# Substitutions in a nanobody designed against the ribonuclease P protein

The target is the protein component of bacterial ribonuclease P, the enzyme that matures the 5′ ends of transfer RNAs. The site spans helices, strands and loops, combining aromatic and aliphatic side chains with several lysines and arginines.

Target sequence: MSPLSWPRSRRLLASSRFTACYEQGRKFYTRHFVLFVLSRVDAGEGLRLGLTVSRKVGRAVRRNRIRRVLREFFRLHQEDIDRPFDIVVVPKRNLDPKTVDLALVEQEFPPVLSRVLREAPAAAHHERP

Starting nanobody: EVQLVESGGGLVQAGGSLRLSCAASGFDDYISFDGWYRQAPGKQRVVVASILEDGNTSYSNSVKGRFTISRDNAKNTVYLQMNSLKPEDTAVYYCAKFILDQSEDDFSYYRYWGQGTQVTVSS

Predicted starting complex, target first:
Amino acid sequence: MSPLSWPRSRRLLASSRFTACYEQGRKFYTRHFVLFVLSRVDAGEGLRLGLTVSRKVGRAVRRNRIRRVLREFFRLHQEDIDRPFDIVVVPKRNLDPKTVDLALVEQEFPPVLSRVLREAPAAAHHERP
Amino acid sequence: EVQLVESGGGLVQAGGSLRLSCAASGFDDYISFDGWYRQAPGKQRVVVASILEDGNTSYSNSVKGRFTISRDNAKNTVYLQMNSLKPEDTAVYYCAKFILDQSEDDFSYYRYWGQGTQVTVSS
């Protein structure tokens, strides 16, 4: 698989995975975003990304641009965070949607992803006592 | 207070169709998504269909191709179109609304349920 690809397997598609992230995941904050991070126990490899961009953020064209910018960031950095995480990214209310570009995301996300890698390790199967 | 009112249930012969509606009121959420669940006698409540904030839908394998979830945001109403109904679809159907609400720098997650509507499919 090309390091520049973002196949369907990297996307959270089922609502049950979104709700699992909201209910069971750990929250990590940037200035303008929240990341809900849930470690997977299955055999699947790597990050799966879900994006929740409220209708209150703006019109569909603007929301889709925000989604594209976020996907592009994770696509370009996927080898840096290639852990079995389900991550849902949600813009906070303080985000001005007009300001979202790759430069903004490149400033905000690397520090928080370093914290995710330190603080939310991949789940391991429990060894027998 | 969030209120969910289901309608459209009833008795139908196998092969028939029903359309369930779930009207929601009493919220000013930032982010929401919706689902239909069902509970057959003596069984646990299970997801049937869901629709995410971005409009993406998902279905359980048992209803895929027969049921369709849709949403009218102007009316705050979610629908479940049920076609080619089978006796195994007999259950109480519940709509659910999941609200992800933000206050300052924290997010809260809330799950709300309707009262349920009976669907009975006779052979």

Residues are numbered sequentially along each chain, without an antibody numbering scheme. All structures and binding outcomes here are computational predictions, and none has been measured.

1. The first round combines D105L and R111N in CDR3, where Asp105 grazes target Tyr29 and Arg111 forms a salt bridge with target Glu23. The predicted result is a large loss in affinity. The model cannot place this variant reliably, so contacts offer no explanation, and the starting sequence remains the working design.

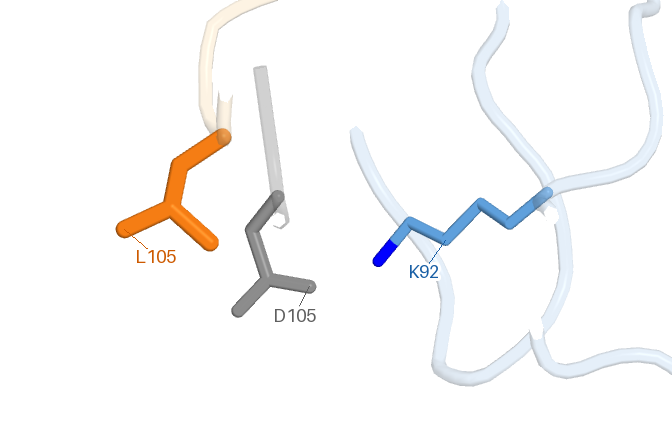
D105L beside target Lys92, with the old side chain gray, the new one orange and target residues blue. Only one of the repeated predictions is pictured each time, with dashes for its possible hydrogen bonds; some don't hold up in repeat predictions, and the text doesn't count them.

2. F33I replaces a CDR1 ring lying against target Thr19 and Tyr22, while L52R replaces a CDR2 leucine against target Ser15 and Phe18. Together they raise predicted affinity greatly, and both are carried forward. Each position keeps its packing partners, and Arg52 adds hydrogen bonds to target Ser15 and the Leu13 backbone. Either a better fit at position 33 or the added bonds could be responsible.

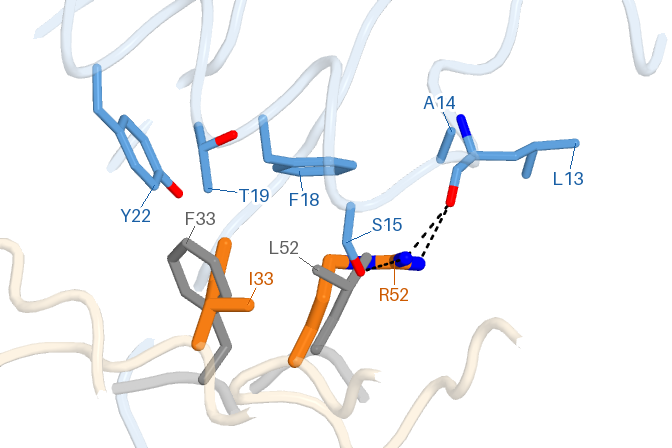
F33I and L52R with target Leu13, Ser15, Phe18, Thr19 and Tyr22.

3. E53L and D54Y remove two CDR2 acids. Glu53 contacts target Ser54 and bonds to the Arg55 backbone, while Asp54 lies at the fringe of target Arg67. Modelled association is strongly disfavored relative to the working design. No reliable binding arrangement emerges, though losing negative charge beside a basic surface is a plausible cause.

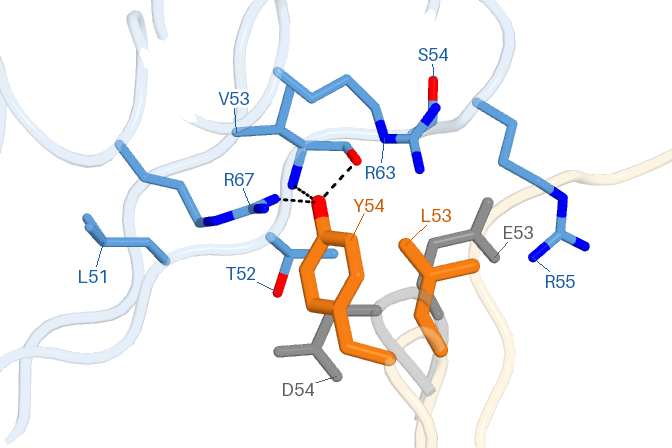
E53L and D54Y with target Ser54, Arg55, Arg63 and Arg67.

4. Y30M is paired with L100F. In CDR1, Tyr30 rests on target Ser54 and Arg93 and hydrogen-bonds to Ser54 and the Pro91 backbone; in CDR3, Leu100 meets target Tyr22, Phe36 and Val90. The expected effect is a large loss in affinity. Phe100 keeps the same partners, whereas Met30 retains only packing against Ser54, which suggests a cost at position 30 without isolating it.

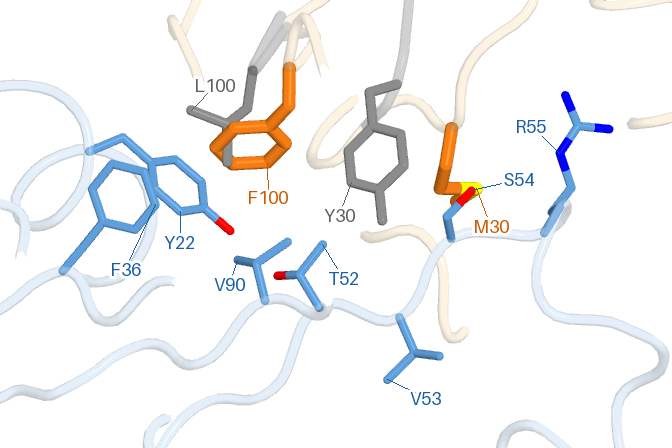
Y30M and L100F with target Tyr22, Phe36, Ser54 and Val90.

5. D34T alters a CDR1 aspartate with no persistent target contact. This substitution sharply lowers predicted affinity. Thr34 likewise makes no lasting contact, but binder Gln102 loses contacts with target Lys92 and Arg93, and binder Asp106 rearranges its hydrogen bonds. Asp34 may therefore support the conformation of CDR3.

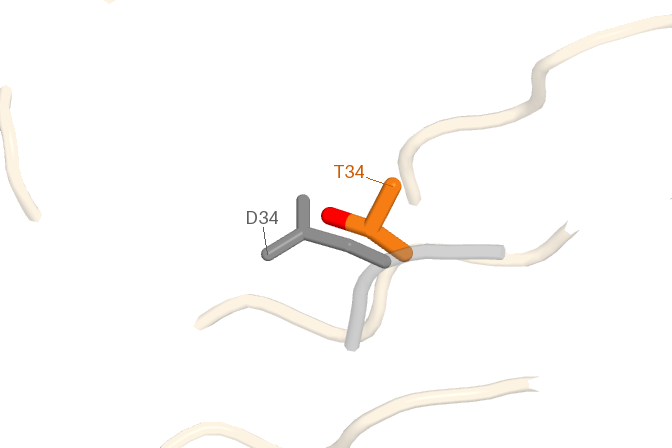
D34T, with no target residue near enough to draw.

6. Y30F removes the hydroxyl from the tyrosine that engages target Ser54, Pro91 and Arg93. Computed association is disfavored relative to the working design. Phe30 holds no stable contact despite keeping the ring, suggesting that the hydroxyl's bond to the Pro91 backbone anchors this side chain.

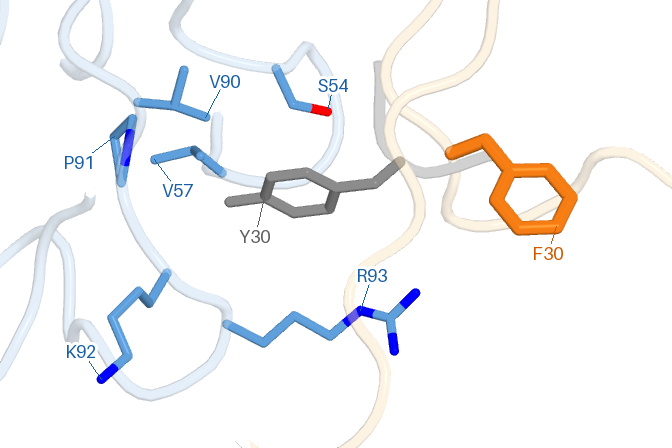
Y30F with target Ser54, Pro91 and Arg93.

7. F107E replaces a CDR3 ring that sits among target Tyr29, Val34, Phe36, Val90 and Lys92. The prediction is a large loss in affinity. Glu107 hydrogen-bonds to target Lys27 and Tyr29 but packs only against Val34. A carboxylate is probably a poor cover for this largely nonpolar patch.

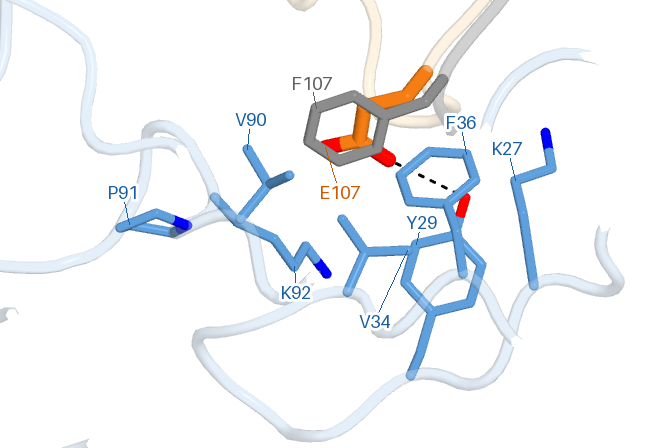
F107E with target Lys27, Tyr29, Val34, Phe36, Val90 and Lys92.

8. Y30D accompanies S50Y, changing the tyrosine at target Ser54, Pro91 and Arg93 and a CDR2 serine bonded to target Ser15. The pair lowers predicted affinity. Asp30 makes only a hydrogen bond to Ser54, and Tyr50 exchanges the serine's bond for packing. Either loss could contribute.

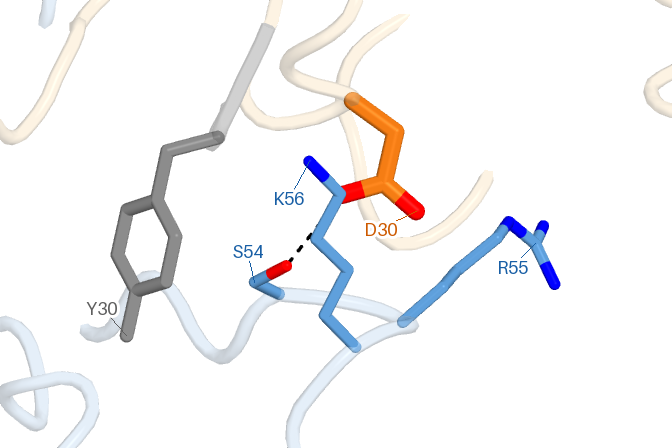
Y30D with target Ser54, Arg55 and Lys56, the old binder superimposed on the new pose.

9. R111N alone removes the arginine paired with target Glu23. Modelled association is favored over the working design, and the substitution is retained. Asn111 has no lasting target contact, so the contacts do not explain the gain. The salt bridge appears dispensable, which points to D105L as the liability in round 1, although the background differs.

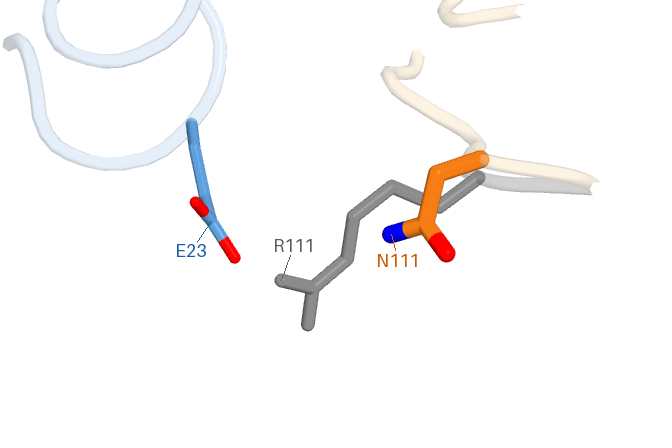
R111N with target Glu23.

10. Y30A truncates the tyrosine at target Ser54, Pro91 and Arg93, while R52W replaces the arginine at target Leu13, Ser15 and Phe18. A large loss in affinity is predicted. Trp52 spreads across those three residues and Ala14 but lacks the backbone bond. Ala30 disengages, and binder Asp101 loses its salt bridge to Arg93. This fits a need for tyrosine, though the two effects are not separated.

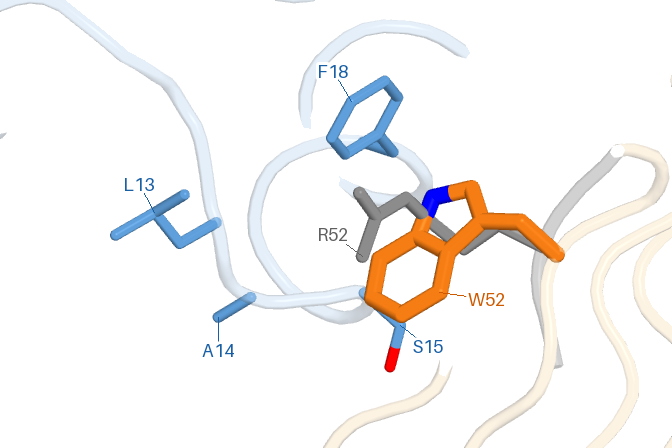
R52W with target Leu13, Ala14, Ser15 and Phe18.

11. I31F is combined with Q102D. Ile31 of CDR1 contacts target Tyr22, Thr52, Ser54 and Val90, while Gln102 of CDR3 lies along target Lys92 and Arg93, bonding to the latter. The pair greatly lowers computed affinity. Asp102 gains a salt bridge to Arg93, but Phe31 loses Tyr22 and Val90, and binder Glu53 and Asn73 also lose contacts. The bulkier ring may displace neighboring loops.

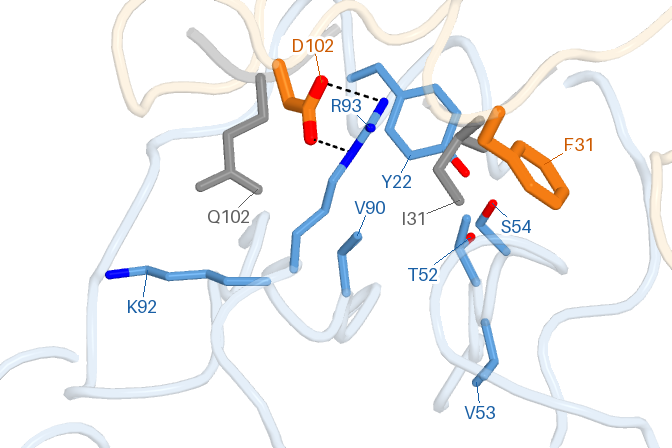
I31F and Q102D with target Tyr22, Thr52, Ser54, Val90, Lys92 and Arg93.

12. D29N neutralizes a CDR1 residue whose backbone bonds to target Lys56. Predicted association is disfavored relative to the working design. That bond survives, but binder Tyr30 and Asp101 lose contacts with target Arg93, and binder Ile31 leaves target Val90. The cost may be indirect, arising from altered loop positions.

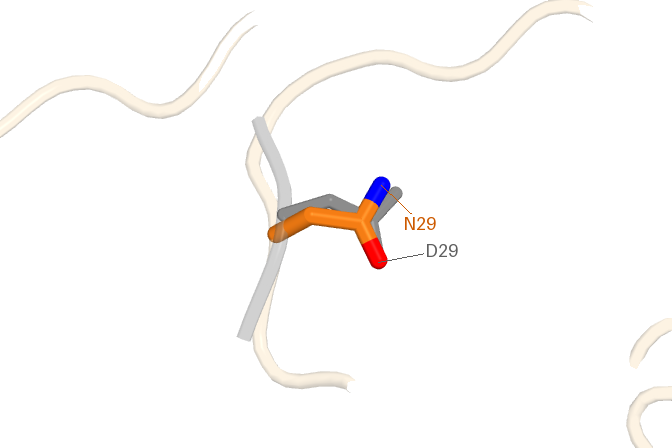
D29N, with no target residue within drawing range.

13. R52L restores leucine where arginine touches target Ser15 and Phe18 and bonds to the Leu13 backbone. The model indicates no real difference in affinity, and Arg52 stays. Leucine keeps the packing without the bond, suggesting that the bond matters little and that F33I supplies most of the gain in round 2.

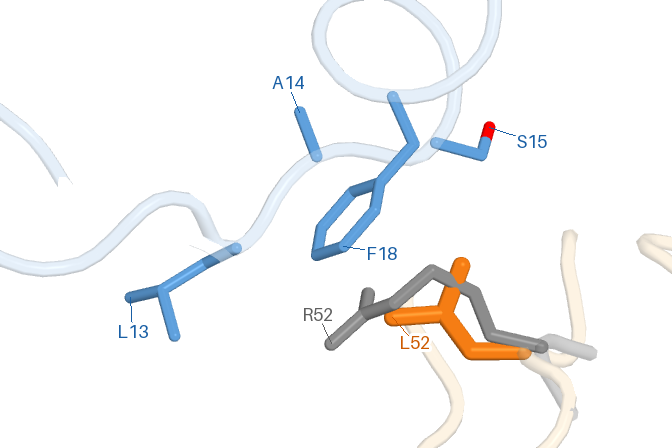
R52L with target Leu13, Ala14, Ser15 and Phe18.

14. D29P and S58D change the aspartate whose backbone bonds to target Lys56 and a CDR2 serine that only brushes target Ser15. They raise predicted affinity, and both enter the working design. Pro29 gives up its bond, while Asp58 bonds to the side chain and backbone of Ser15. These new bonds, a stiffer CDR1, or both may explain the gain.

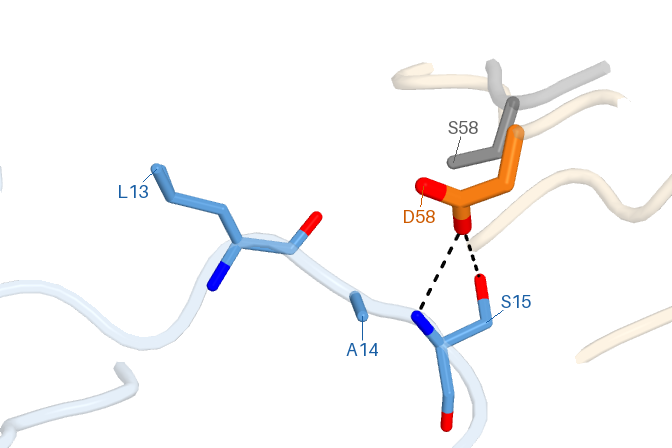
S58D with target Leu13, Ala14 and Ser15.

15. Q102D alone replaces the glutamine lying along target Lys92 and Arg93. Computed association is on par with the working design, which keeps Gln102. Asp102 forms a salt bridge with Arg93 as binder Asp105 loses one with Lys92, plausibly an even exchange. I31F thus becomes the likelier cause of the loss in round 11.

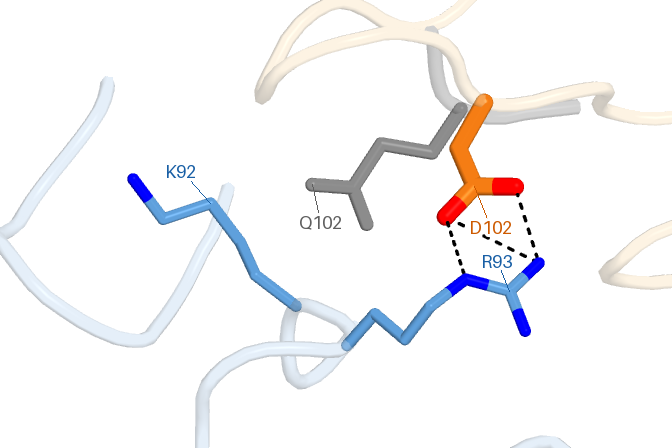
Q102D with target Lys92 and Arg93.

16. Y30R and I31M alter adjacent CDR1 residues, the first touching target Ser54, Lys56, Pro91 and Arg93, the second target Thr52, Ser54 and Val90. The expected result is a loss in affinity. Arg30 keeps only its backbone bond to Ser54, and Met31 loses Val90. Reduced packing and added positive charge near basic residues may both contribute.

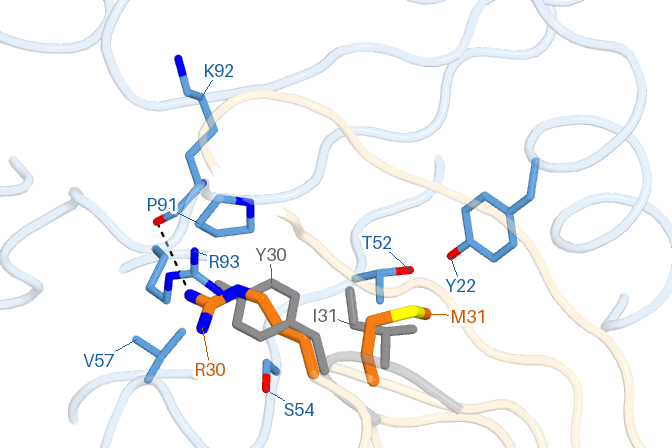
Y30R and I31M with target Thr52, Ser54, Pro91 and Arg93.

17. F107R and Y109F change two CDR3 aromatics: Phe107 covers the target patch around Val34, Phe36 and Val90, and Tyr109 rests on target Tyr22 and Glu23. The pair lowers modelled affinity. Phe109 extends its contacts to target Lys27 and Phe36, but Arg107 touches only target Lys27 and Tyr29, and binder Gln102 loses its contacts. As in round 7, removing the ring at position 107 is a plausible cause, though it is not isolated here.

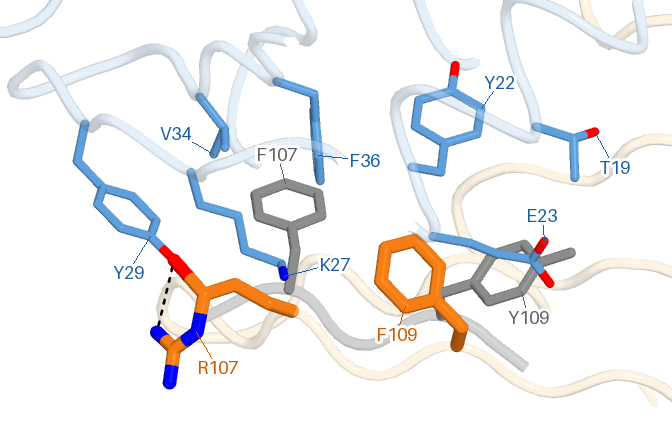
F107R and Y109F with target Tyr22, Glu23, Lys27, Tyr29, Val34 and Phe36.

The best design overall is that of round 14, which carries D29P, F33I, L52R, S58D and R111N and is predicted to bind far better than the starting nanobody.

Final sequence: EVQLVESGGGLVQAGGSLRLSCAASGFDPYISIDGWYRQAPGKQRVVVASIREDGNTDYSNSVKGRFTISRDNAKNTVYLQMNSLKPEDTAVYYCAKFILDQSEDDFSYYNYWGQGTQVTVSS

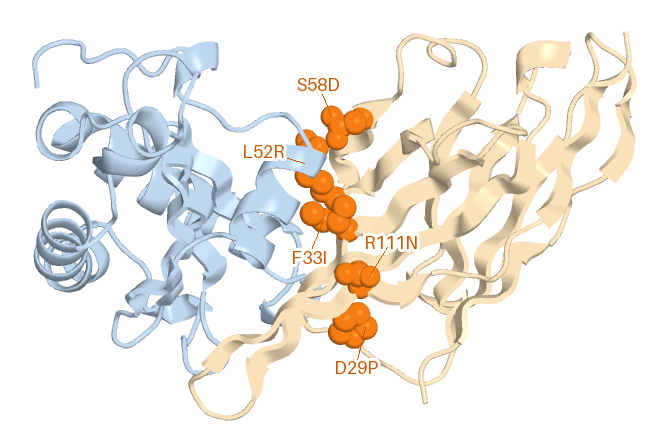
The final complex, with the target pale blue, the binder pale orange and side chains that differ from the start as orange spheres.

The predictions favor a binder that covers the target's nonpolar strand surface with Phe107 and places Tyr30, hydroxyl included, between target Ser54 and Pro91. Aliphatic side chains at binder positions 31, 33 and 100 add further packing, while position 52 accepts arginine or leucine. Around these, binder Asp28, Glu53, Asp101, Asp105 and Asp106 pair with target Lys56, Arg55, Arg93, Lys92 and Lys27, respectively. The predictions also favor keeping binder Asp34, using asparagine rather than arginine at 111, and taking Pro29 together with Asp58. They disfavor replacing Tyr30 or putting a charge at 107 and, less certainly because the evidence comes from paired substitutions, introducing a ring at 31 or exchanging the peripheral acids for hydrophobic residues.